A binder for this site on a bacterial VOC family protein faces a mixed surface. Aromatic and aliphatic side chains lie beside charged ones, spread over strands, loops and a helix, so the greasy patches must be covered without burying polar groups that have no partner. The binder here is a 121-residue nanobody. Every structure and binding effect below is predicted, and none has been measured.

Target sequence: MAGQPIGKLDHIGIAVNSLAEARAFWENTMGARFMYEWENPAAGYKLVELELAGLTVELLEPLGENSFLRRFIDKHGEGMHHMTFALPDVKGKAAELKARGVRVVDEHEFSPTSYECFISPRSSHGVLIQLGSGYPTLANAAEWAKAPGKPQAE

Starting nanobody: QVQLVESGGGLVQAGGSLRLSCTASGYTLEFWILAWYRQAPGKERELVAAINSDGDTNYADSVKGRFTISRDNTKNTVSLQMDSLKPEDTAVYYCNALVVPRSSFRSLSFWGQGTQVTVSS

Co-folded model of the target and the binder:
């Protein structure tokens, strides 16, 4: 059964040792513009999202010695960590990919309309691919706005 | 980090006009959905108007044709022009800024403290 097509390339994630140093390069040298920042100590990272030429560039710095990003940087150095594609039914796409033998990992359902998963680099020639769904629209912004303010570790 | 400060509320007679303004500090909200909500005593907070980064807008049915939302990214400001005010528009009005973290598909939302609008009959 043919699945839904992969949607838009949404962003690239870049693992860095220092957000401050990376922001200086991306903002001052490349002309990227700040969108927002967020910390998730429980998941082991903090990030800044920047806009450049219609693409979101996500800079991620490890938090804590046990961060998966620390392990990534120790093994590979700083650099591209993942790329992300958006599509409306990630849950259905994940089921299709698994049926075809693709290694799909870290599936999370945040709401009936917000789902993510990852394709293991073992299936994709070394590229960690995130698939995500569920963007707010003007029509449903109120539902999204009920969330707490800036996310905090819980 | 981000603070939203509303201004422009007050007392006005029915049929009058007010302009609400909300200014952000901390960093630019150019890429965020900006909105005005209101809450009357004993009622739930409701969306009044929203505007996205492309300038598209959405309005509650009860205010269409009377209220206009706008944004000025150079001043980091969102405004609500309220014309033909009715007593039913009496409420505390709140500014809201919303962004979707693209990596996690979870929202970030910030709220102002609110400004009172009272429309006398």

Numbering is sequential along each chain and follows no antibody scheme. Mutations are always in the nanobody, and target residues are marked as such. Each variant is built on and compared with the baseline, the best design up to that point.

## Variant 1: Trp32Phe/Pro101Asn

Trp32 in CDR1 grazes target Met35, and Pro101 in CDR3 rests on target Tyr36. With Trp32Phe/Pro101Asn, the nanobody is predicted to bind more tightly, and this becomes the baseline.

Phe32 takes over contact with target Tyr36, Asn101 lies against target Trp38, and binder Ile33 gains target Thr137. The smaller ring may fit the strand better, though either mutation could account for the gain.

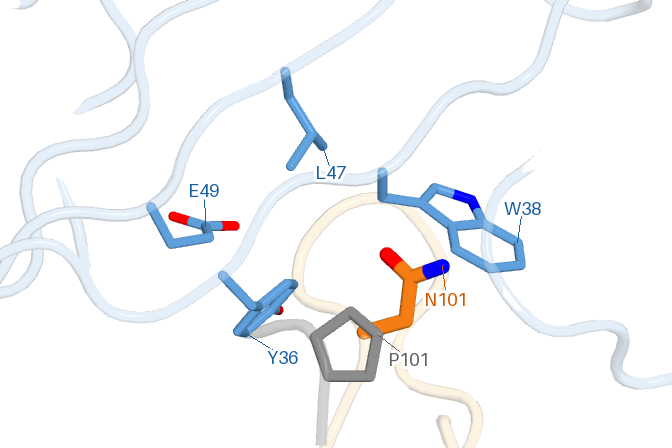
Pro101Asn near target Tyr36, Trp38, Leu47 and Glu49, with the old side chain gray, the new one orange and target residues blue. The close-ups each come from a single predicted structure, whose polar contacts are dashed; the text counts only contacts that most of the models share.

## Variant 2: Phe110Trp

Binder Phe110, at the end of CDR3, has no lasting contact with the target. Phe110Trp leaves predicted binding about the same, and the baseline stays.

Tryptophan finds no steady partner either, so its extra surface probably goes unused. New hydrogen bonds from binder Tyr27 and Arg102 bring no evident benefit.

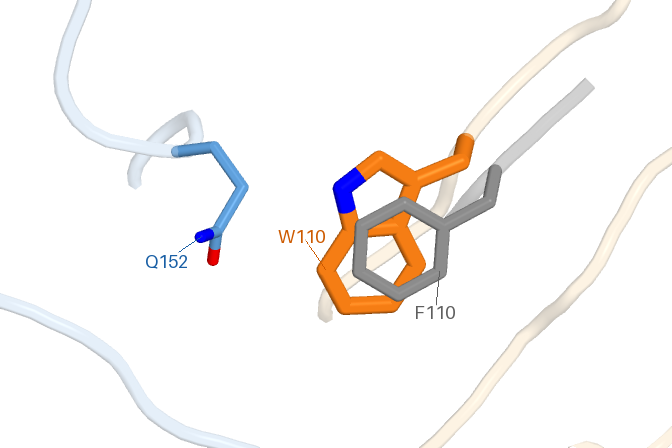
Phe110Trp with target Gln152.

## Variant 3: Ala50Pro

Ala50 in CDR2 just reaches target Leu138. Predicted binding is far weaker with Ala50Pro, which is dropped.

The variant cannot be placed reliably on the target. Proline lacks a backbone NH and may distort the strand that supports CDR2.

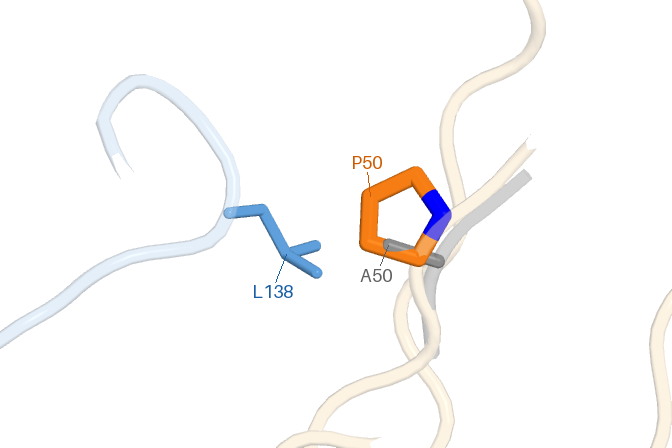
Ala50Pro laid onto the baseline pose, beside target Leu138.

## Variant 4: Gly26Arg

Gly26 in CDR1 lightly touches target Phe34. Gly26Arg is predicted to bind about as tightly as the baseline and is not kept.

The arginine forms a salt bridge with target Glu37 but also comes close to target Arg23. Attraction and repulsion may roughly cancel.

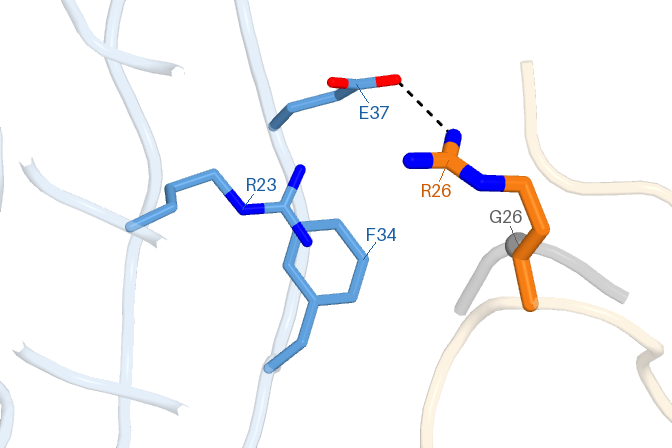
Gly26Arg among target Arg23, Phe34 and Glu37.

## Variant 5: Arg102Tyr/Phe105Trp

In CDR3, Arg102 makes a salt bridge with target Asp10, lies against target His11 and Glu49, and hydrogen-bonds through its backbone to target Tyr36. Phe105 covers target Thr84, Gln130, Gly132, Ser133 and Tyr135. Arg102Tyr/Phe105Trp is predicted to bind far more weakly and is discarded.

No dependable pose emerges. Losing a positive charge among acidic residues could be responsible, as could crowding by the larger ring at 105.

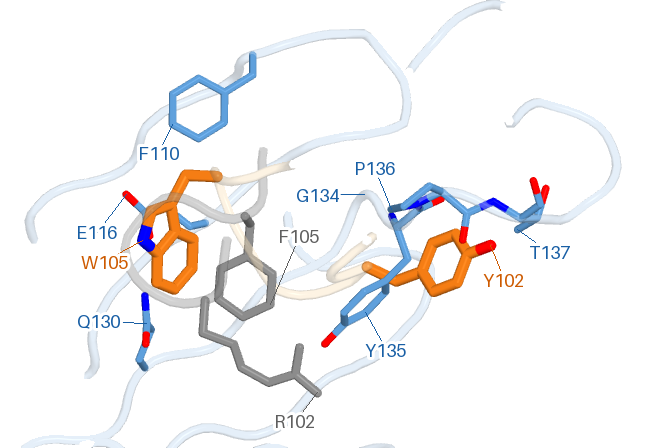
Arg102Tyr/Phe105Trp laid onto the baseline pose, near target Phe110, Glu116, Gln130 and Tyr135.

## Variant 6: Phe31Ala

Phe31 in CDR1 lies across target Arg33, Met35 and Glu51. Phe31Ala weakens predicted binding, so phenylalanine stays.

Alanine only brushes target Met35, and contacts gained in CDR3 do not compensate. The ring probably earns its place by covering the methionine and the nonpolar stems of the charged side chains.

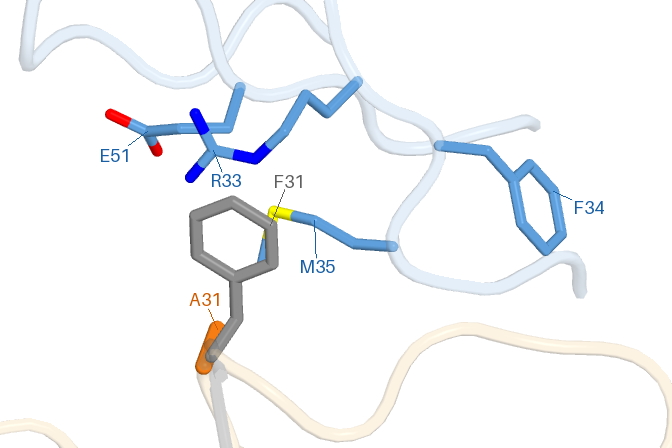
Phe31Ala facing target Arg33, Phe34, Met35 and Glu51.

## Variant 7: Glu30Asp/Thr57Trp

Glu30 in CDR1 forms a salt bridge with target Arg33, while Thr57 in CDR2 skims target Leu138. The Glu30Asp/Thr57Trp variant is predicted to bind more weakly and is set aside.

Asp30 keeps the salt bridge, and Trp57 still makes only marginal contact with the leucine. The contacts do not explain the loss.

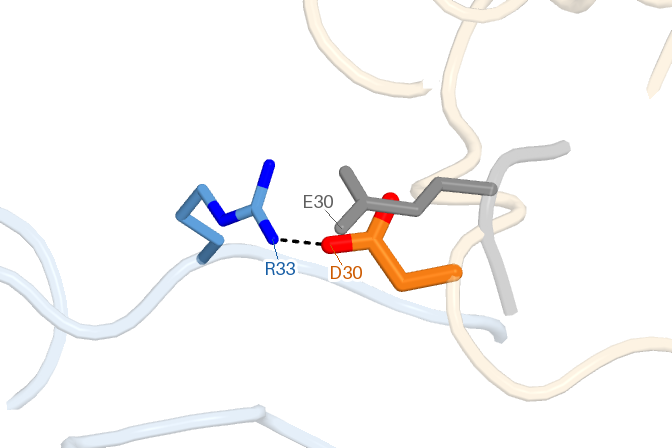
Glu30Asp opposite target Arg33.

## Variant 8: Glu30Ser/Phe32Leu

Glu30 pairs with target Arg33, and its CDR1 neighbor Phe32 rests on target Tyr36. Predicted binding is weaker for Glu30Ser/Phe32Leu, and neither mutation is kept.

Serine gives up the salt bridge, and leucine holds no steady contact. Binder Arg102 and Ser107 also lose hydrogen bonds to target Tyr36 and Trp144, respectively. Both new side chains may be too short for their partners, but their effects cannot be separated.

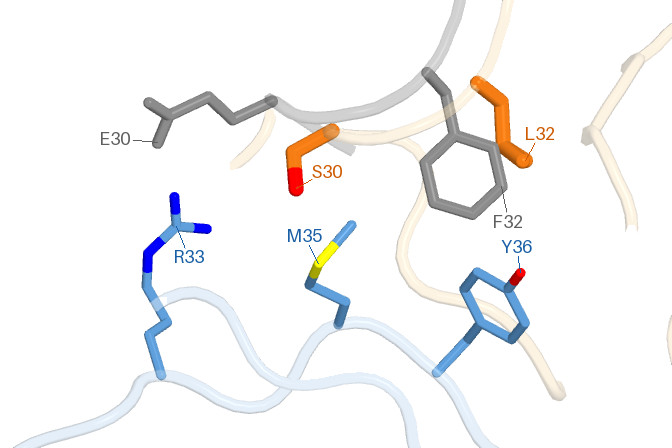
Glu30Ser/Phe32Leu with target Arg33, Met35 and Tyr36.

## Variant 9: Arg106Pro

Arg106 in CDR3 leans on target Phe110. Arg106Pro is predicted to bind more tightly and becomes the baseline.

Proline only grazes target Ser114. The pose shifts, and binder Val100 and Asn101 lose contacts with target Tyr36, Tyr135 and Trp38. The contacts offer no clear reason for the gain, though proline may restrict the loop to a useful shape.

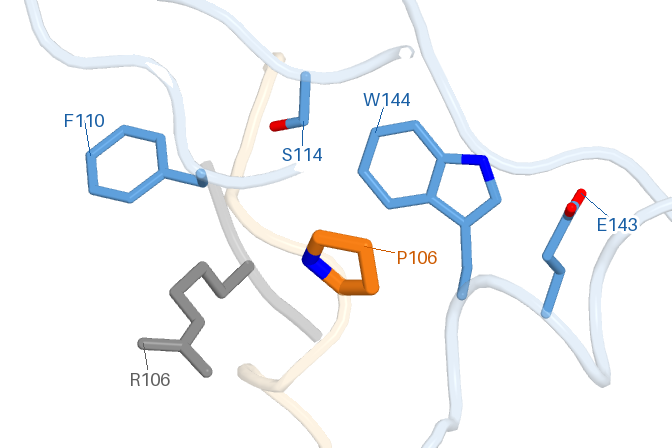
Arg106Pro near target Phe110, Ser114, Glu143 and Trp144.

## Variant 10: Ser103Phe

Ser103 in CDR3 makes glancing contact with target Asp10. With Ser103Phe, predicted binding is weaker, and serine is retained.

The ring settles against target Thr84, Gln130, Gly132 and Tyr135, so added contact alone is not enough. It may cut polar groups off from water without offering them hydrogen bonds.

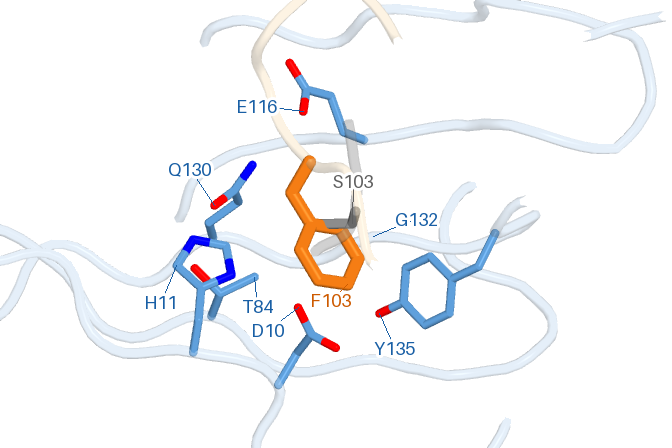
Ser103Phe, with the old binder laid onto the new pose, near target Asp10, Thr84, Gln130, Gly132 and Tyr135.

## Variant 11: Ile33His/Asn101Lys

Ile33 in CDR1 sits against target Pro136 and Thr137, and Asn101 in CDR3 now hydrogen-bonds to target Glu49. Ile33His/Asn101Lys is predicted to bind far more weakly, leaving the baseline unchanged.

The pose moves, and His33 meets target Pro136 and Trp144. Lys101 loses the hydrogen bond and forms no salt bridge, despite brushing target Asp10. An unpaired charge, or a polar ring on a largely nonpolar patch, could explain the drop.

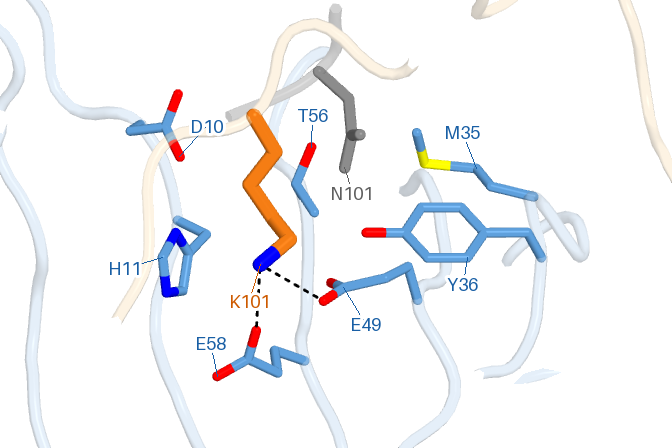
Asn101Lys among target Asp10, Tyr36, Glu49 and Thr56.

## Variant 12: Phe105Arg/Pro106Asp

In this baseline's CDR3, Phe105 has no steady partner and Pro106 just touches target Ser114. Predicted binding is weaker with Phe105Arg/Pro106Asp, so the pair is dropped.

Arg105 gains a salt bridge to target Glu116, a hydrogen bond to target Ser114 and contact with target Phe110 and Tyr135. Asp106 skims target Trp38. However, the pose shifts and binder Thr28 loses its backbone hydrogen bond with target Met35. That loss, or the removal of proline, may outweigh the new contacts.

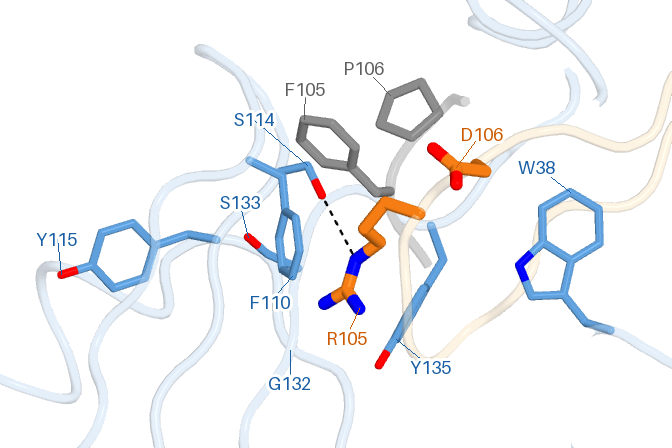
Phe105Arg/Pro106Asp with target Trp38, Phe110, Ser114 and Tyr135.

## Variant 13: Phe105Gly

Phe105Gly removes the same CDR3 ring, which has no lasting contact with the target. Predicted binding is stronger, and the variant becomes the baseline.

Glycine itself scarcely reaches target Phe110 and Glu116. As the pose shifts, binder Phe32 gains target Met35, and framework Tyr37 trades target Ala142 for target Trp144 and a hydrogen bond to the backbone of target Ala141. Less bulk and a freer backbone probably let the rest of the nanobody seat better.

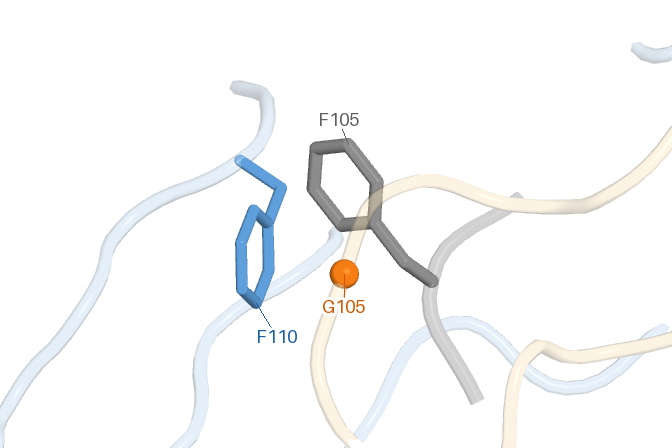
Phe105Gly beside target Phe110, with the old binder laid onto the new pose.

## Variant 14: Thr28Val/Asn58Tyr

Thr28 in CDR1 hydrogen-bonds to the backbone of target Phe34, and meets target Met35 through both packing and a backbone hydrogen bond. Asn58 in CDR2 touches target Leu138 and hydrogen-bonds to its backbone. Thr28Val/Asn58Tyr is predicted to bind far more weakly and is not carried forward.

Val28 keeps no steady contact, Tyr58 only grazes the leucine, and binder Phe32 loses target Met35 and Tyr36. Valine has threonine's shape without its hydroxyl, and tyrosine is much longer than asparagine. Lost bonds to the target backbone are a likely cause, at either position or both.

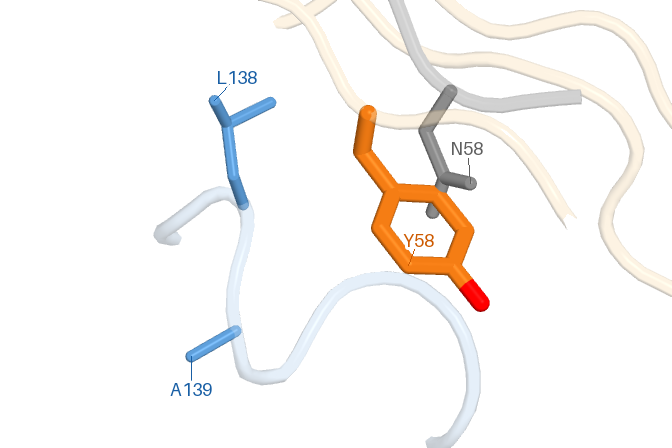
Asn58Tyr next to target Leu138 and Ala139.

## Variant 15: Asn52His/Ser104Arg

Asn52 in CDR2 rests against target Leu138, and Ser104 in CDR3 hydrogen-bonds to target Glu116. For Asn52His/Ser104Arg, predicted binding is far weaker, and the baseline stands.

The modelled placement is too uncertain to read contacts from. Arginine could in principle pair with the glutamate, but either new side chain may be too large for its spot.

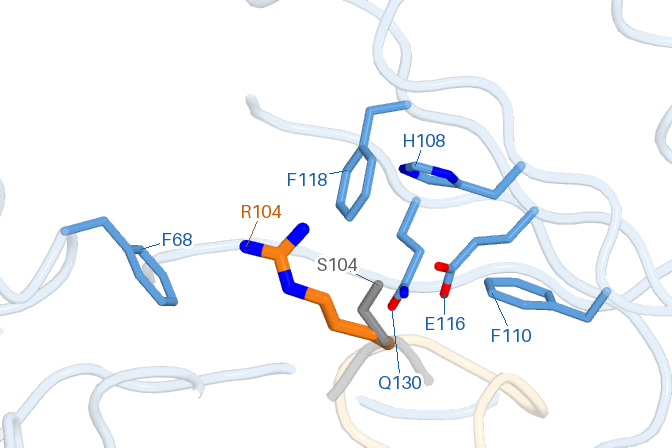
Ser104Arg near target His108, Phe110, Glu116 and Phe118.

## Variant 16: Asn52Met

Asn52Met changes only the CDR2 residue lying against target Leu138. This variant is predicted to bind far more weakly and is discarded.

Again no reliable pose is found, although methionine might seem a natural partner for leucine. Together with the histidine variant, this suggests that position 52 has little room, or that the asparagine helps shape CDR2.

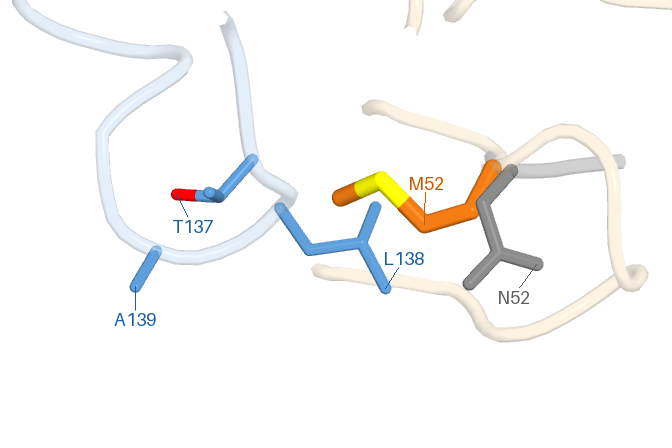
Asn52Met laid onto the baseline pose, by target Thr137, Leu138 and Ala139.

## Variant 17: Tyr27Leu/Leu108Met

Tyr27 in CDR1 contacts target Tyr36, and Leu108 in CDR3 contacts both target Tyr36 and Trp38. With Tyr27Leu/Leu108Met, the nanobody is predicted to bind more tightly, making this the baseline.

Leu27 stays on target Tyr36, while Met108 keeps only target Trp38. With no new partners, the gain may reflect an easier fit around these rings, and it cannot be assigned to one mutation.

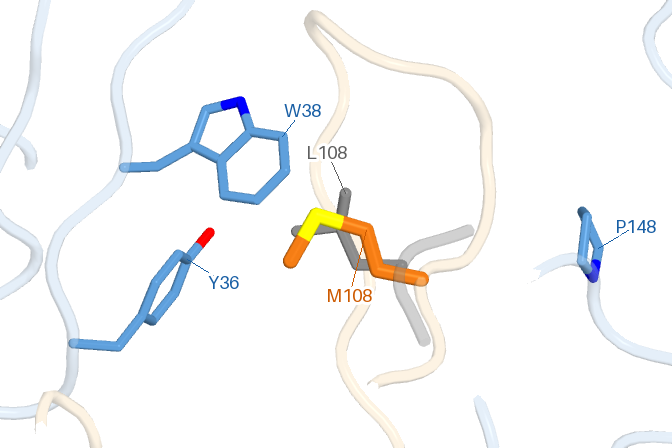
Leu108Met with target Tyr36, Trp38 and Pro148.

## Variant 18: Leu27Tyr/Val99Ala

Leu27 in CDR1 and Val99 in CDR3 both press against target Tyr36. Predicted binding is far weaker with Leu27Tyr/Val99Ala, which is not kept.

Tyr27 now only skims target Phe34, Met35 and Tyr36, and Ala99 just reaches target Pro136. Binder Phe32, Asn52 and Val100 also lose packing, which new CDR3 hydrogen bonds do not offset. Earlier baselines tolerate Tyr27, so the smaller side chain at 99 is a plausible contributor, though it is not tested alone.

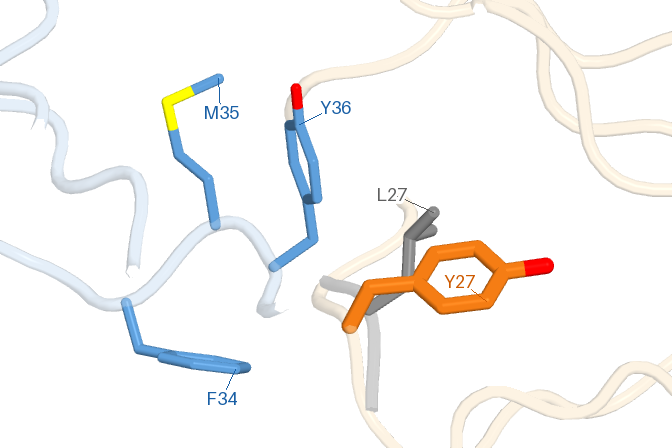
Leu27Tyr beside target Phe34, Met35 and Tyr36.

## The resulting design

The best design is variant 17, which carries Tyr27Leu/Trp32Phe/Pro101Asn/Phe105Gly/Arg106Pro/Leu108Met. It is predicted to bind far more tightly than the starting nanobody, and its interface is modelled with confidence.

Final nanobody: QVQLVESGGGLVQAGGSLRLSCTASGLTLEFFILAWYRQAPGKERELVAAINSDGDTNYADSVKGRFTISRDNTKNTVSLQMDSLKPEDTAVYYCNALVVNRSSGPSMSFWGQGTQVTVSS

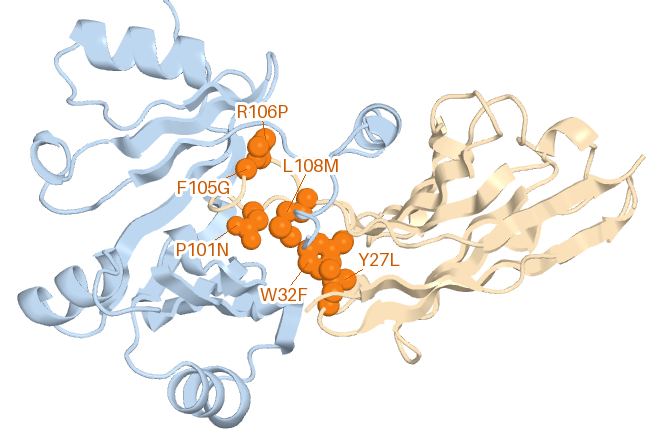
The final complex, with the target pale blue, the binder pale orange and side chains that differ from the start as orange spheres.

## What this target wants

Along the target strand from Arg33 to Trp38, the predictions favor backbone hydrogen bonds flanked by nonpolar packing. Binder Gly26 and Thr28 supply the bonds, Glu30 pairs with target Arg33, and the Phe31 ring covers target Met35. Binder Leu27, Phe32 and Val99 surround target Tyr36, while Asn101 and Met108 meet target Trp38.

On the target's loop and helix from Tyr135 to Ala145, the favored design places hydrophobic side chains at binder Ile33, Tyr37, Leu47, Leu98, Val100 and Trp111, though most are never varied. Beside target Leu138, the predictions favor compact residues: Ala50, Asn52 and the hydrogen-bonding Asn58.

In CDR3, they favor small polar residues at 103 and 104, followed by Gly105 and Pro106. Binder Arg102 ends up paired with target Glu116, and Ser103 bonded to target Tyr45.

The predictions argue against proline at 50, methionine at 52, alanine at 31 and an aromatic ring at 103, and less directly against stripping the hydrogen-bonding groups from 28 and 58. A new salt bridge or a larger ring is not enough to strengthen predicted binding if the surrounding fit suffers.